Mutating a minibinder against ribosomal protein uS8

The target is bacterial uS8, a protein of the small ribosomal subunit that binds 16S rRNA.

Target sequence: MMTDPIADMLTRIRNAAKVRKPDLTLPYSRMKLSIAQILVQEGFIAAVETRGENIKKELRLVLKYDGRESTIHGVSRVSTPGRRVYIGYKEIPQVRSGYGVAILSTPSGIMSGAQARKQKVGGELLCEVY

The site spans the strands carrying Tyr86, Ile87, Ser105 and Glu124, the loops holding Arg84 and Pro107, and a helix bearing Arg30 and Met31. The 71-residue binder meets it with two helices and their connecting loop.

Starting binder: HNHEGMTREEKRERLAQLAQEIVFLYNLIKFYGNRAANGDFDDDDRQELIKYIRDFFEKLEEFQELLQQLQ

A model of the two together, with the target as the first chain:
């Protein structure tokens, strides 16, 4: 049983990027789609696609590389089931001097740290990608 | 919840932090609850809602305990 689907997603992305796969496939969830869409918007992956229906529904993430290097250099699972991290919008970190992205779960949906700061909403700091 | 060795000021700071987190949790529970009511609610959403509800009540209990200690 998977107790941290976000950590699983991030681990799979990191592993696929490490071996330079062109893409990867994950079981679908709205949460994972939302995170993947932020990664597309921020330029860390090339695309996200939804495939299939019902229990066979999947996400396909198309990875992005700059020459031989992945655009994703690292991922960090910040809030975990064992230690939840809740922050106000003023406390949202600037990831890697602005080269990375913070991803939050907020009452207005899952969004980037930049979007959360602009909307002046806080929430759970899910992860950081850089 | 272990508050041994905390000053009154430290307890007040913790109360303020808890209040902020409780409000975040209440609104997150409402968000996922609306998603459930609209039939747009998968297993990952369910797991998050359950965790937010558990966290909400745990922090509310700690808030009440600290408030009583400051009386």
């Amino acid at each position: 049983m998977m107790t941290d689907p976000i950590a699983d997603m991030l681990t799979r992305i990191r592993n696929a990027a490490k071996v330079r796969k062109p893409d990867l496939t994950l079981p679908y969830s709205r949460m994972k789609l939302s995170i993947a869409q932020i990664l597309v918007q921020e330029g860390f992956i090339a695309a996200v696609e939804t495939r299939g229906e019902n229990i066979k529904k999947e996400l396909r993430l198309v990875l992005k590389y700059d020459g031989r290097e992945s655009t994703i250099h690292g991922v960090s699972r910040v809030s975990t089931p064992g230690r939840r991290v809740y922050i106000g919008y003023k406390e949202i970190p600037q990831v890697r001097s602005g080269y990375g992205v913070a991803i939050l779960s907020t009452p207005s949906g899952i969004m980037s740290g930049a979007q959360a700061r602009k909307q002046k909403v806080g929430g759970e700091l899910l992860c950081e990608v850089y | 919840h272990n508050h041994e060795g905390m000053t009154r000021e430290e307890k007040r700071e913790r109360l303020a932090q808890l209040a902020q987190e409780i409000v975040f949790l209440y609104n997150l529970i409402k968000f996922y609850g609306n998603r459930a009511a609209n039939g747009d609610f998968d297993d990952d959403d369910r797991q998050e809602l359950i965790k937010y509800i558990r966290d909400f009540f745990e922090k509310l209990e700690e808030f009440q305990e600290l408030l009583q200690q400051l009386q």

All structures and binding outcomes here are computed, and none is measured. Each variant mutates the running best, initially the starting binder, and is compared with it.

1. L25Y replaces a helix 1 leucine that packs against the target's Tyr86. Predicted affinity is lower. The variant has no reliable docked pose, perhaps because the larger, more rigid tyrosine fits poorly beside the target's ring.

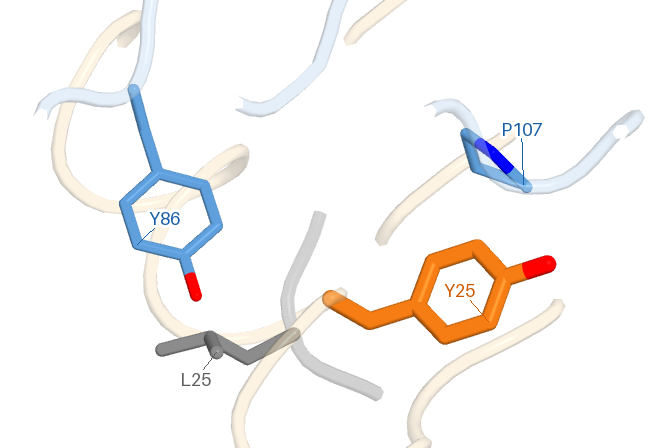
L25Y near target Tyr86 and Pro107, with the old side chain gray, the new one orange and target residues blue. Here and below, any dashes link polar atoms that lie close in one sampled model; the text follows the consensus of the predictions, so the two can differ.

2. L28F and D44K come together. Leu28, in helix 1, rests on target Thr106 and Pro107, while Asp44, in helix 2, lies against target Pro5 and Ser29 and hydrogen-bonds to the serine. The variant comes out far behind in the prediction. Its placement is uncertain, and either crowding by phenylalanine or the loss of aspartate's hydrogen bond could be responsible.

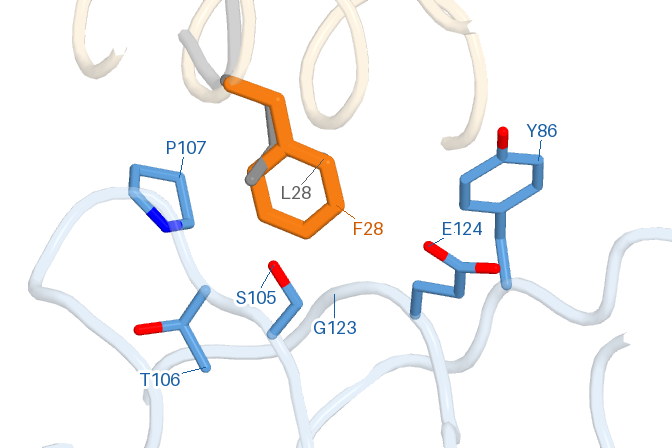
L28F laid onto the earlier pose, near target Tyr86, Thr106 and Pro107.

3. D45R reverses the charge of a helix 2 residue that only grazes the target's Arg30. Predicted affinity is much lower. No dependable pose emerges, but repulsion between the two arginines is a likely cause, suggesting that charge matters even where contact is light.

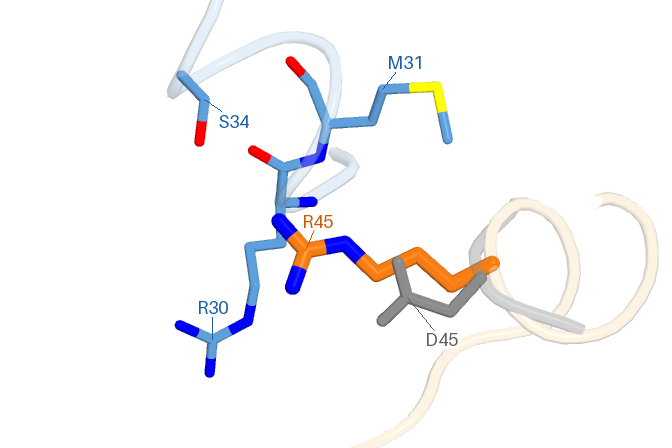
D45R laid onto the earlier pose, near target Arg30, Met31 and Ser34.

4. D44G removes the side chain that meets target Pro5 and Ser29. This variant comes out behind in the prediction. Gly44 makes no lasting target contact, and binder Asp42 stops packing on Ser29, although binder Tyr52 gains contact with target Tyr86. The aspartate probably secures this end of the interface, and glycine may also loosen helix 2.

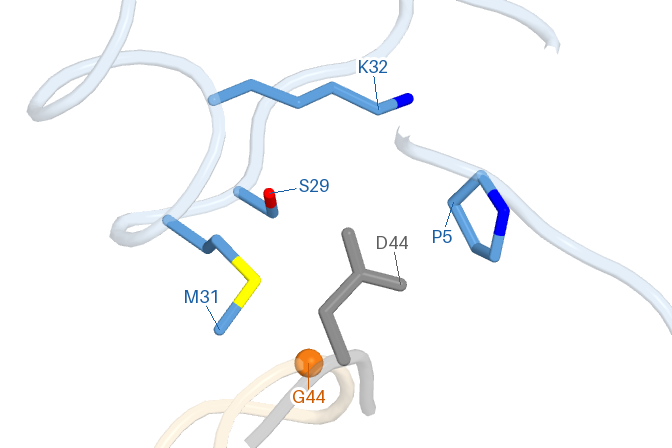
D44G near target Pro5, Ser29 and Met31.

5. D42E lengthens a loop aspartate that touches target Ser29 and hydrogen-bonds to the backbone of Arg30. Alongside it, Y52R replaces a helix 2 tyrosine that hydrogen-bonds to target Ser105 and Glu124 and packs on the latter. Predicted affinity drops sharply. The complex is not modelled with confidence. Both original residues may depend on exact reach, but their effects cannot be separated.

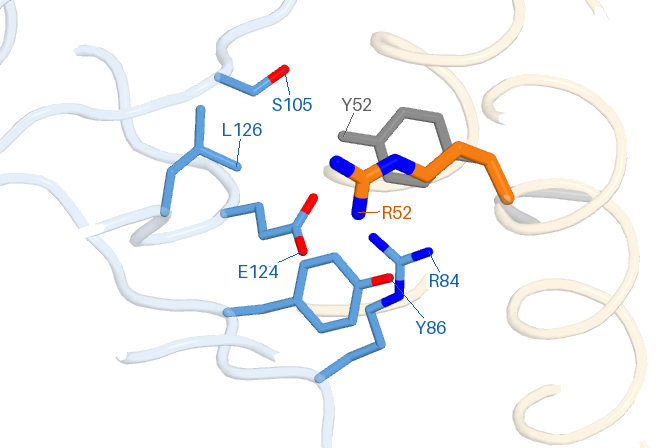
Y52R laid onto the earlier pose, near target Tyr86, Ser105 and Glu124.

6. D40Q neutralizes the loop residue that forms a salt bridge with target Arg30, and D44F puts a ring where aspartate meets target Pro5 and Ser29. The prediction places the pair far behind. With no trustworthy pose to inspect, the loss of two acids near a basic patch is only a plausible explanation.

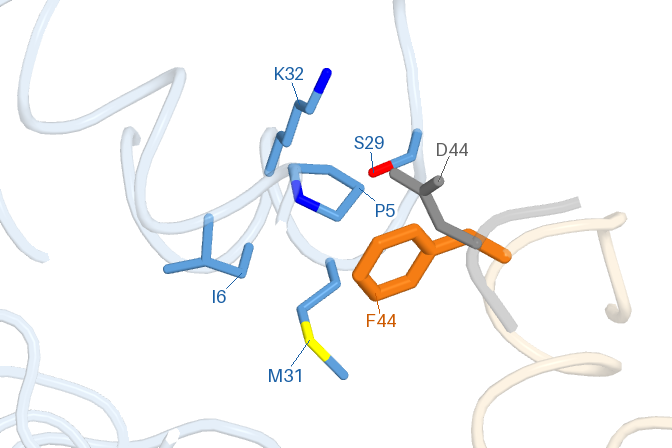
D44F near target Pro5, Ser29 and Met31.

7. E21Q alters a helix 1 glutamate lying on target Tyr86. E48D shortens a helix 2 glutamate that packs on target Met31, close to the like-charged Glu124. Predicted affinity is far lower. The binder finds no convincing pose, so contacts do not explain why such conservative mutations cost so much.

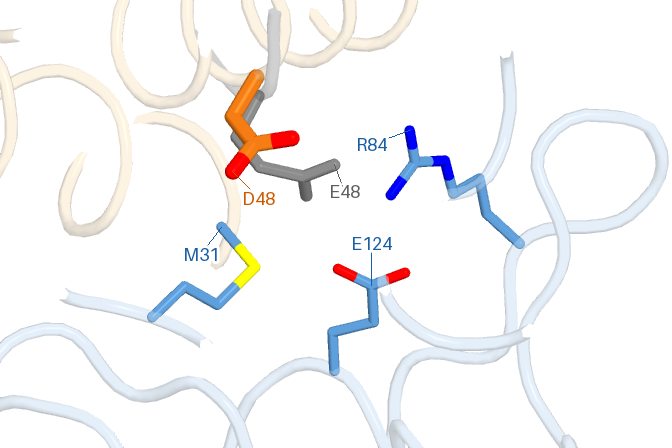
E48D laid onto the earlier pose, near target Met31, Arg84 and Glu124.

8. K59D reverses the charge of a helix 2 lysine that leans on target Tyr86. Predicted affinity is higher, and this variant becomes the running best. Asp59 forms a salt bridge with target Arg84, which binder Lys51 no longer packs against. Binder Asp44 and Tyr52 also gain contact with target Met31 and Tyr86, respectively. An acid probably suits the neighborhood of Arg84 better than a lysine does.

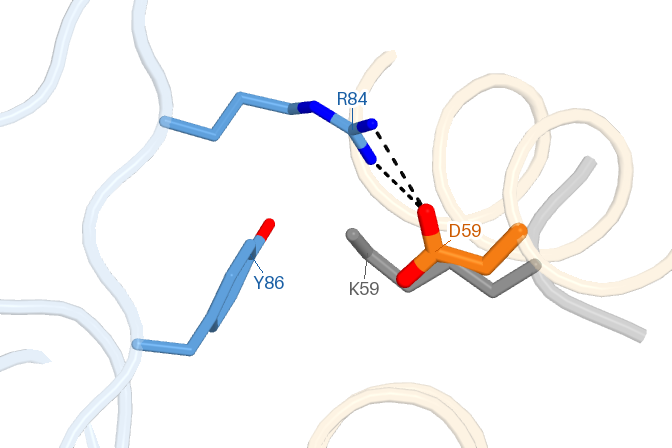
K59D near target Arg84 and Tyr86.

9. F31E replaces a helix 1 ring resting on target Pro107 and Gly109, while E58D shortens a helix 2 acid now paired with target Arg84. The variant falls far behind in the prediction. Glu31 only brushes Pro107, and Asp58 hardly reaches Arg84. Lost nonpolar packing and the lost salt bridge may both contribute.

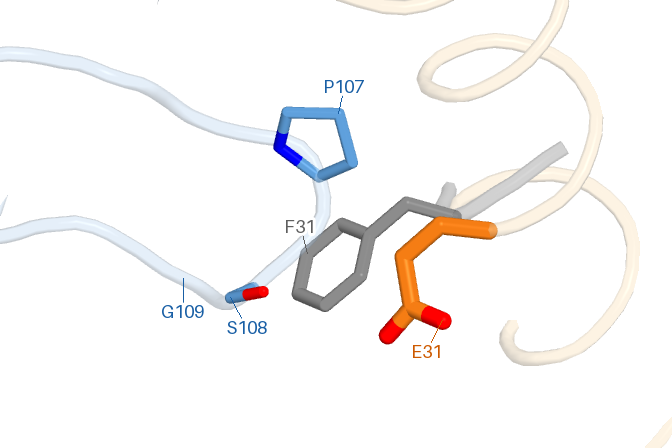
F31E near target Pro107, Ser108 and Gly109.

10. D40Q again removes the charge facing target Arg30, this time with Y52N, at the tyrosine touching target Tyr86, Ser105 and Glu124. Predicted affinity is much lower. No pose is reliable. Asparagine is probably too short to stand in for tyrosine, though the neutralized loop could matter as well.

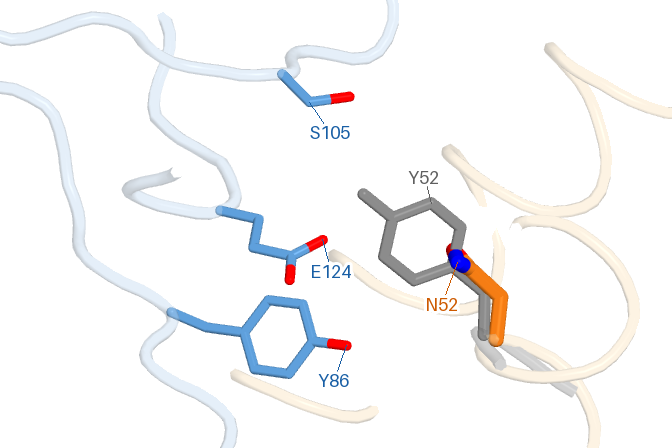
Y52N near target Tyr86, Ser105 and Glu124.

11. L25M changes the leucine on target Tyr86, and D59W replaces the aspartate paired with target Arg84. Together they come out far behind in the prediction. Both new side chains pack on Tyr86, but the salt bridge is gone. Binder Glu21 leaves Tyr86, and binder Phe24 trades target Ile87 and Gly88 for Pro107. The lost charge and altered helix 1 packing are both possible causes.

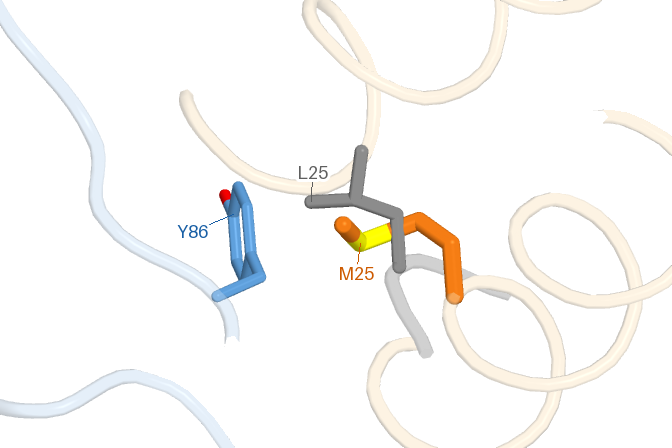
L25M beside target Tyr86.

12. Y52V shrinks the tyrosine that reaches target Tyr86, Ser105 and Glu124, and R54E reverses a helix 2 charge at the fringe of target Pro81. Predicted affinity falls steeply. Val52 makes no hydrogen bond to the target and scarcely meets Tyr86, while Glu54 only skims Arg84. Every variant replacing Tyr52 has fared badly, which suggests that it matters, though each carries a second mutation.

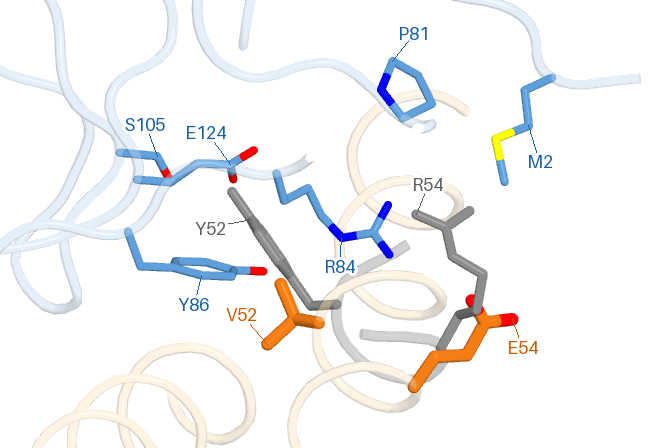
Y52V and R54E near target Pro81, Arg84, Tyr86, Ser105 and Glu124.

13. F24I replaces a helix 1 ring spread over target Tyr86, Ile87, Gly88, Gly122 and Gly123. K51R changes a helix 2 lysine that pairs with target Glu124 and sits near Arg77. The variant comes out far ahead in the prediction and becomes the running best, retaining K59D. Ile24 packs on Ile87 and Gly123. Arg51 hydrogen-bonds to the backbone of target Thr3 and lies against Pro81 and Arg84, despite sharing the latter's charge. Binder Gln20 and Tyr32 gain hydrogen bonds to target Glu91 and Ser105, respectively, and binder Leu28 reaches Tyr86, while binder Glu58 and Asp59 lose their salt bridges to Arg84. The smaller isoleucine may let helix 1 seat better, and arginine may add an anchor, but neither is tested alone.

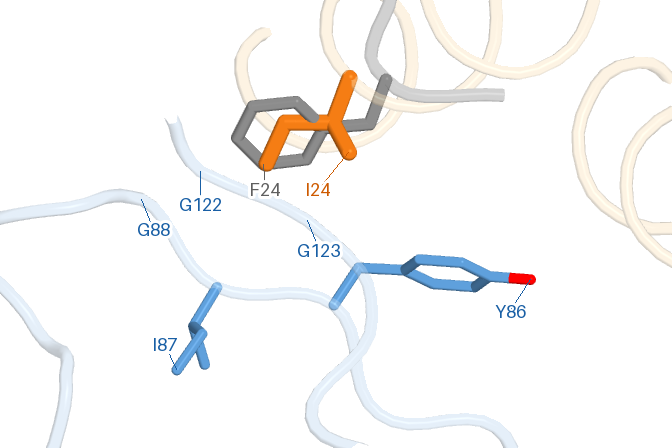
F24I near target Tyr86, Ile87, Gly88, Gly122 and Gly123.

14. L28V shortens the leucine now touching target Tyr86, Thr106 and Pro107. Predicted affinity is lower. Val28 keeps Thr106 and Pro107 but misses Tyr86, which binder Ile24 picks up, and binder Tyr32 loses its hydrogen bond to target Ser105. Leucine seems to fill this space best, given that the variant with phenylalanine here also fell behind.

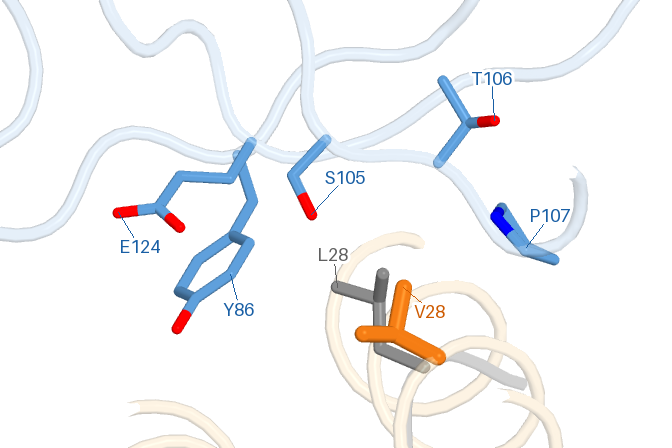
L28V near target Tyr86, Thr106 and Pro107.

15. R35L removes a helix 1 positive charge that packs against target Arg30. Predicted affinity is about the same, and the mutation is not kept. Leu35 still packs on Arg30, and binder Tyr32 and Asp45 gain contacts with it, but binder Asp40 loses its salt bridge there. Relief from repulsion may be offset by that loss.

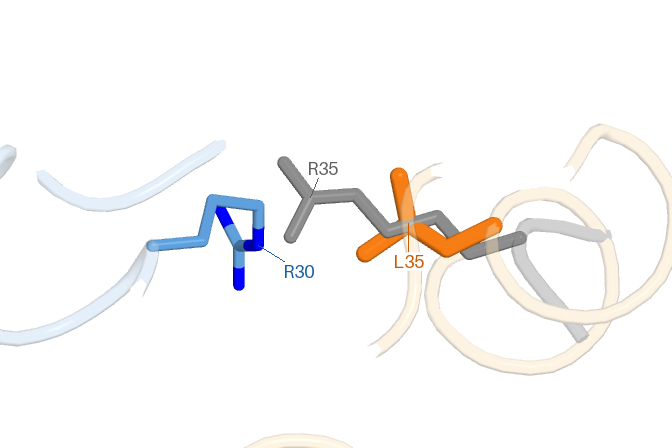
R35L beside target Arg30.

16. L15A trims a helix 1 leucine that has no persistent target contact. The prediction is essentially unchanged, so the running best stays. Ala15 is likewise off the interface, which probably explains the indifference.

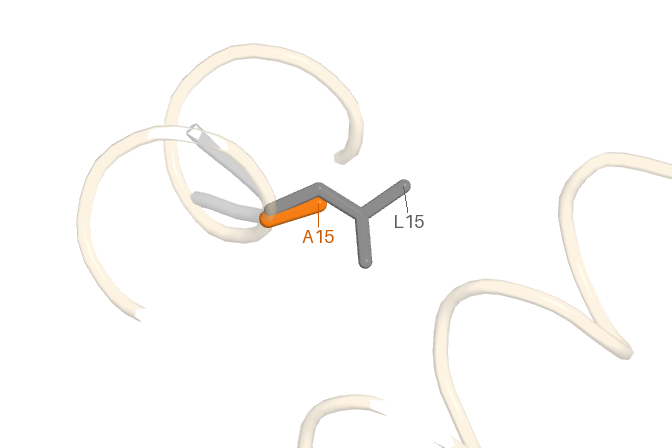
L15A, with no target residue close enough to be drawn.

The overall best is variant 13, carrying F24I, K51R and K59D. Its predicted affinity is far higher than the starting binder's, and its interface is modelled with confidence.

Final binder: HNHEGMTREEKRERLAQLAQEIVILYNLIKFYGNRAANGDFDDDDRQELIRYIRDFFEDLEEFQELLQQLQ

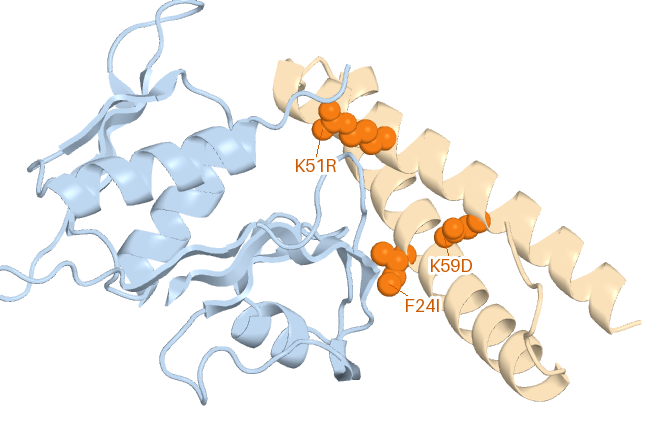
The final complex, with the target pale blue, the binder pale orange and side chains that differ from the start as orange spheres.

The predictions favor well-fitted nonpolar side chains on helix 1, facing the target's Tyr86, Ile87 and Pro107 loop: isoleucine at 24, leucine at 25 and 28, and phenylalanine at 31. Around target Ser29 and Arg30 they favor aspartates at binder positions 40, 42, 44 and 45. On helix 2 they favor Tyr52 for hydrogen bonds to target Ser105 and Glu124, Arg51 for reaching the Thr3 backbone, and acids around target Arg84. Those acids include Asp59, although binder Glu48 and Asp55 make the salt bridges in the final model.

Single mutations argue against tyrosine at 25, valine at 28, glycine at 44 and especially arginine at 45. The support for positions 24, 31, 40, 42, 51 and 52 is less direct, since it comes from paired mutations. Positions 15 and 35 tolerate the substitutions tried, with no predicted gain.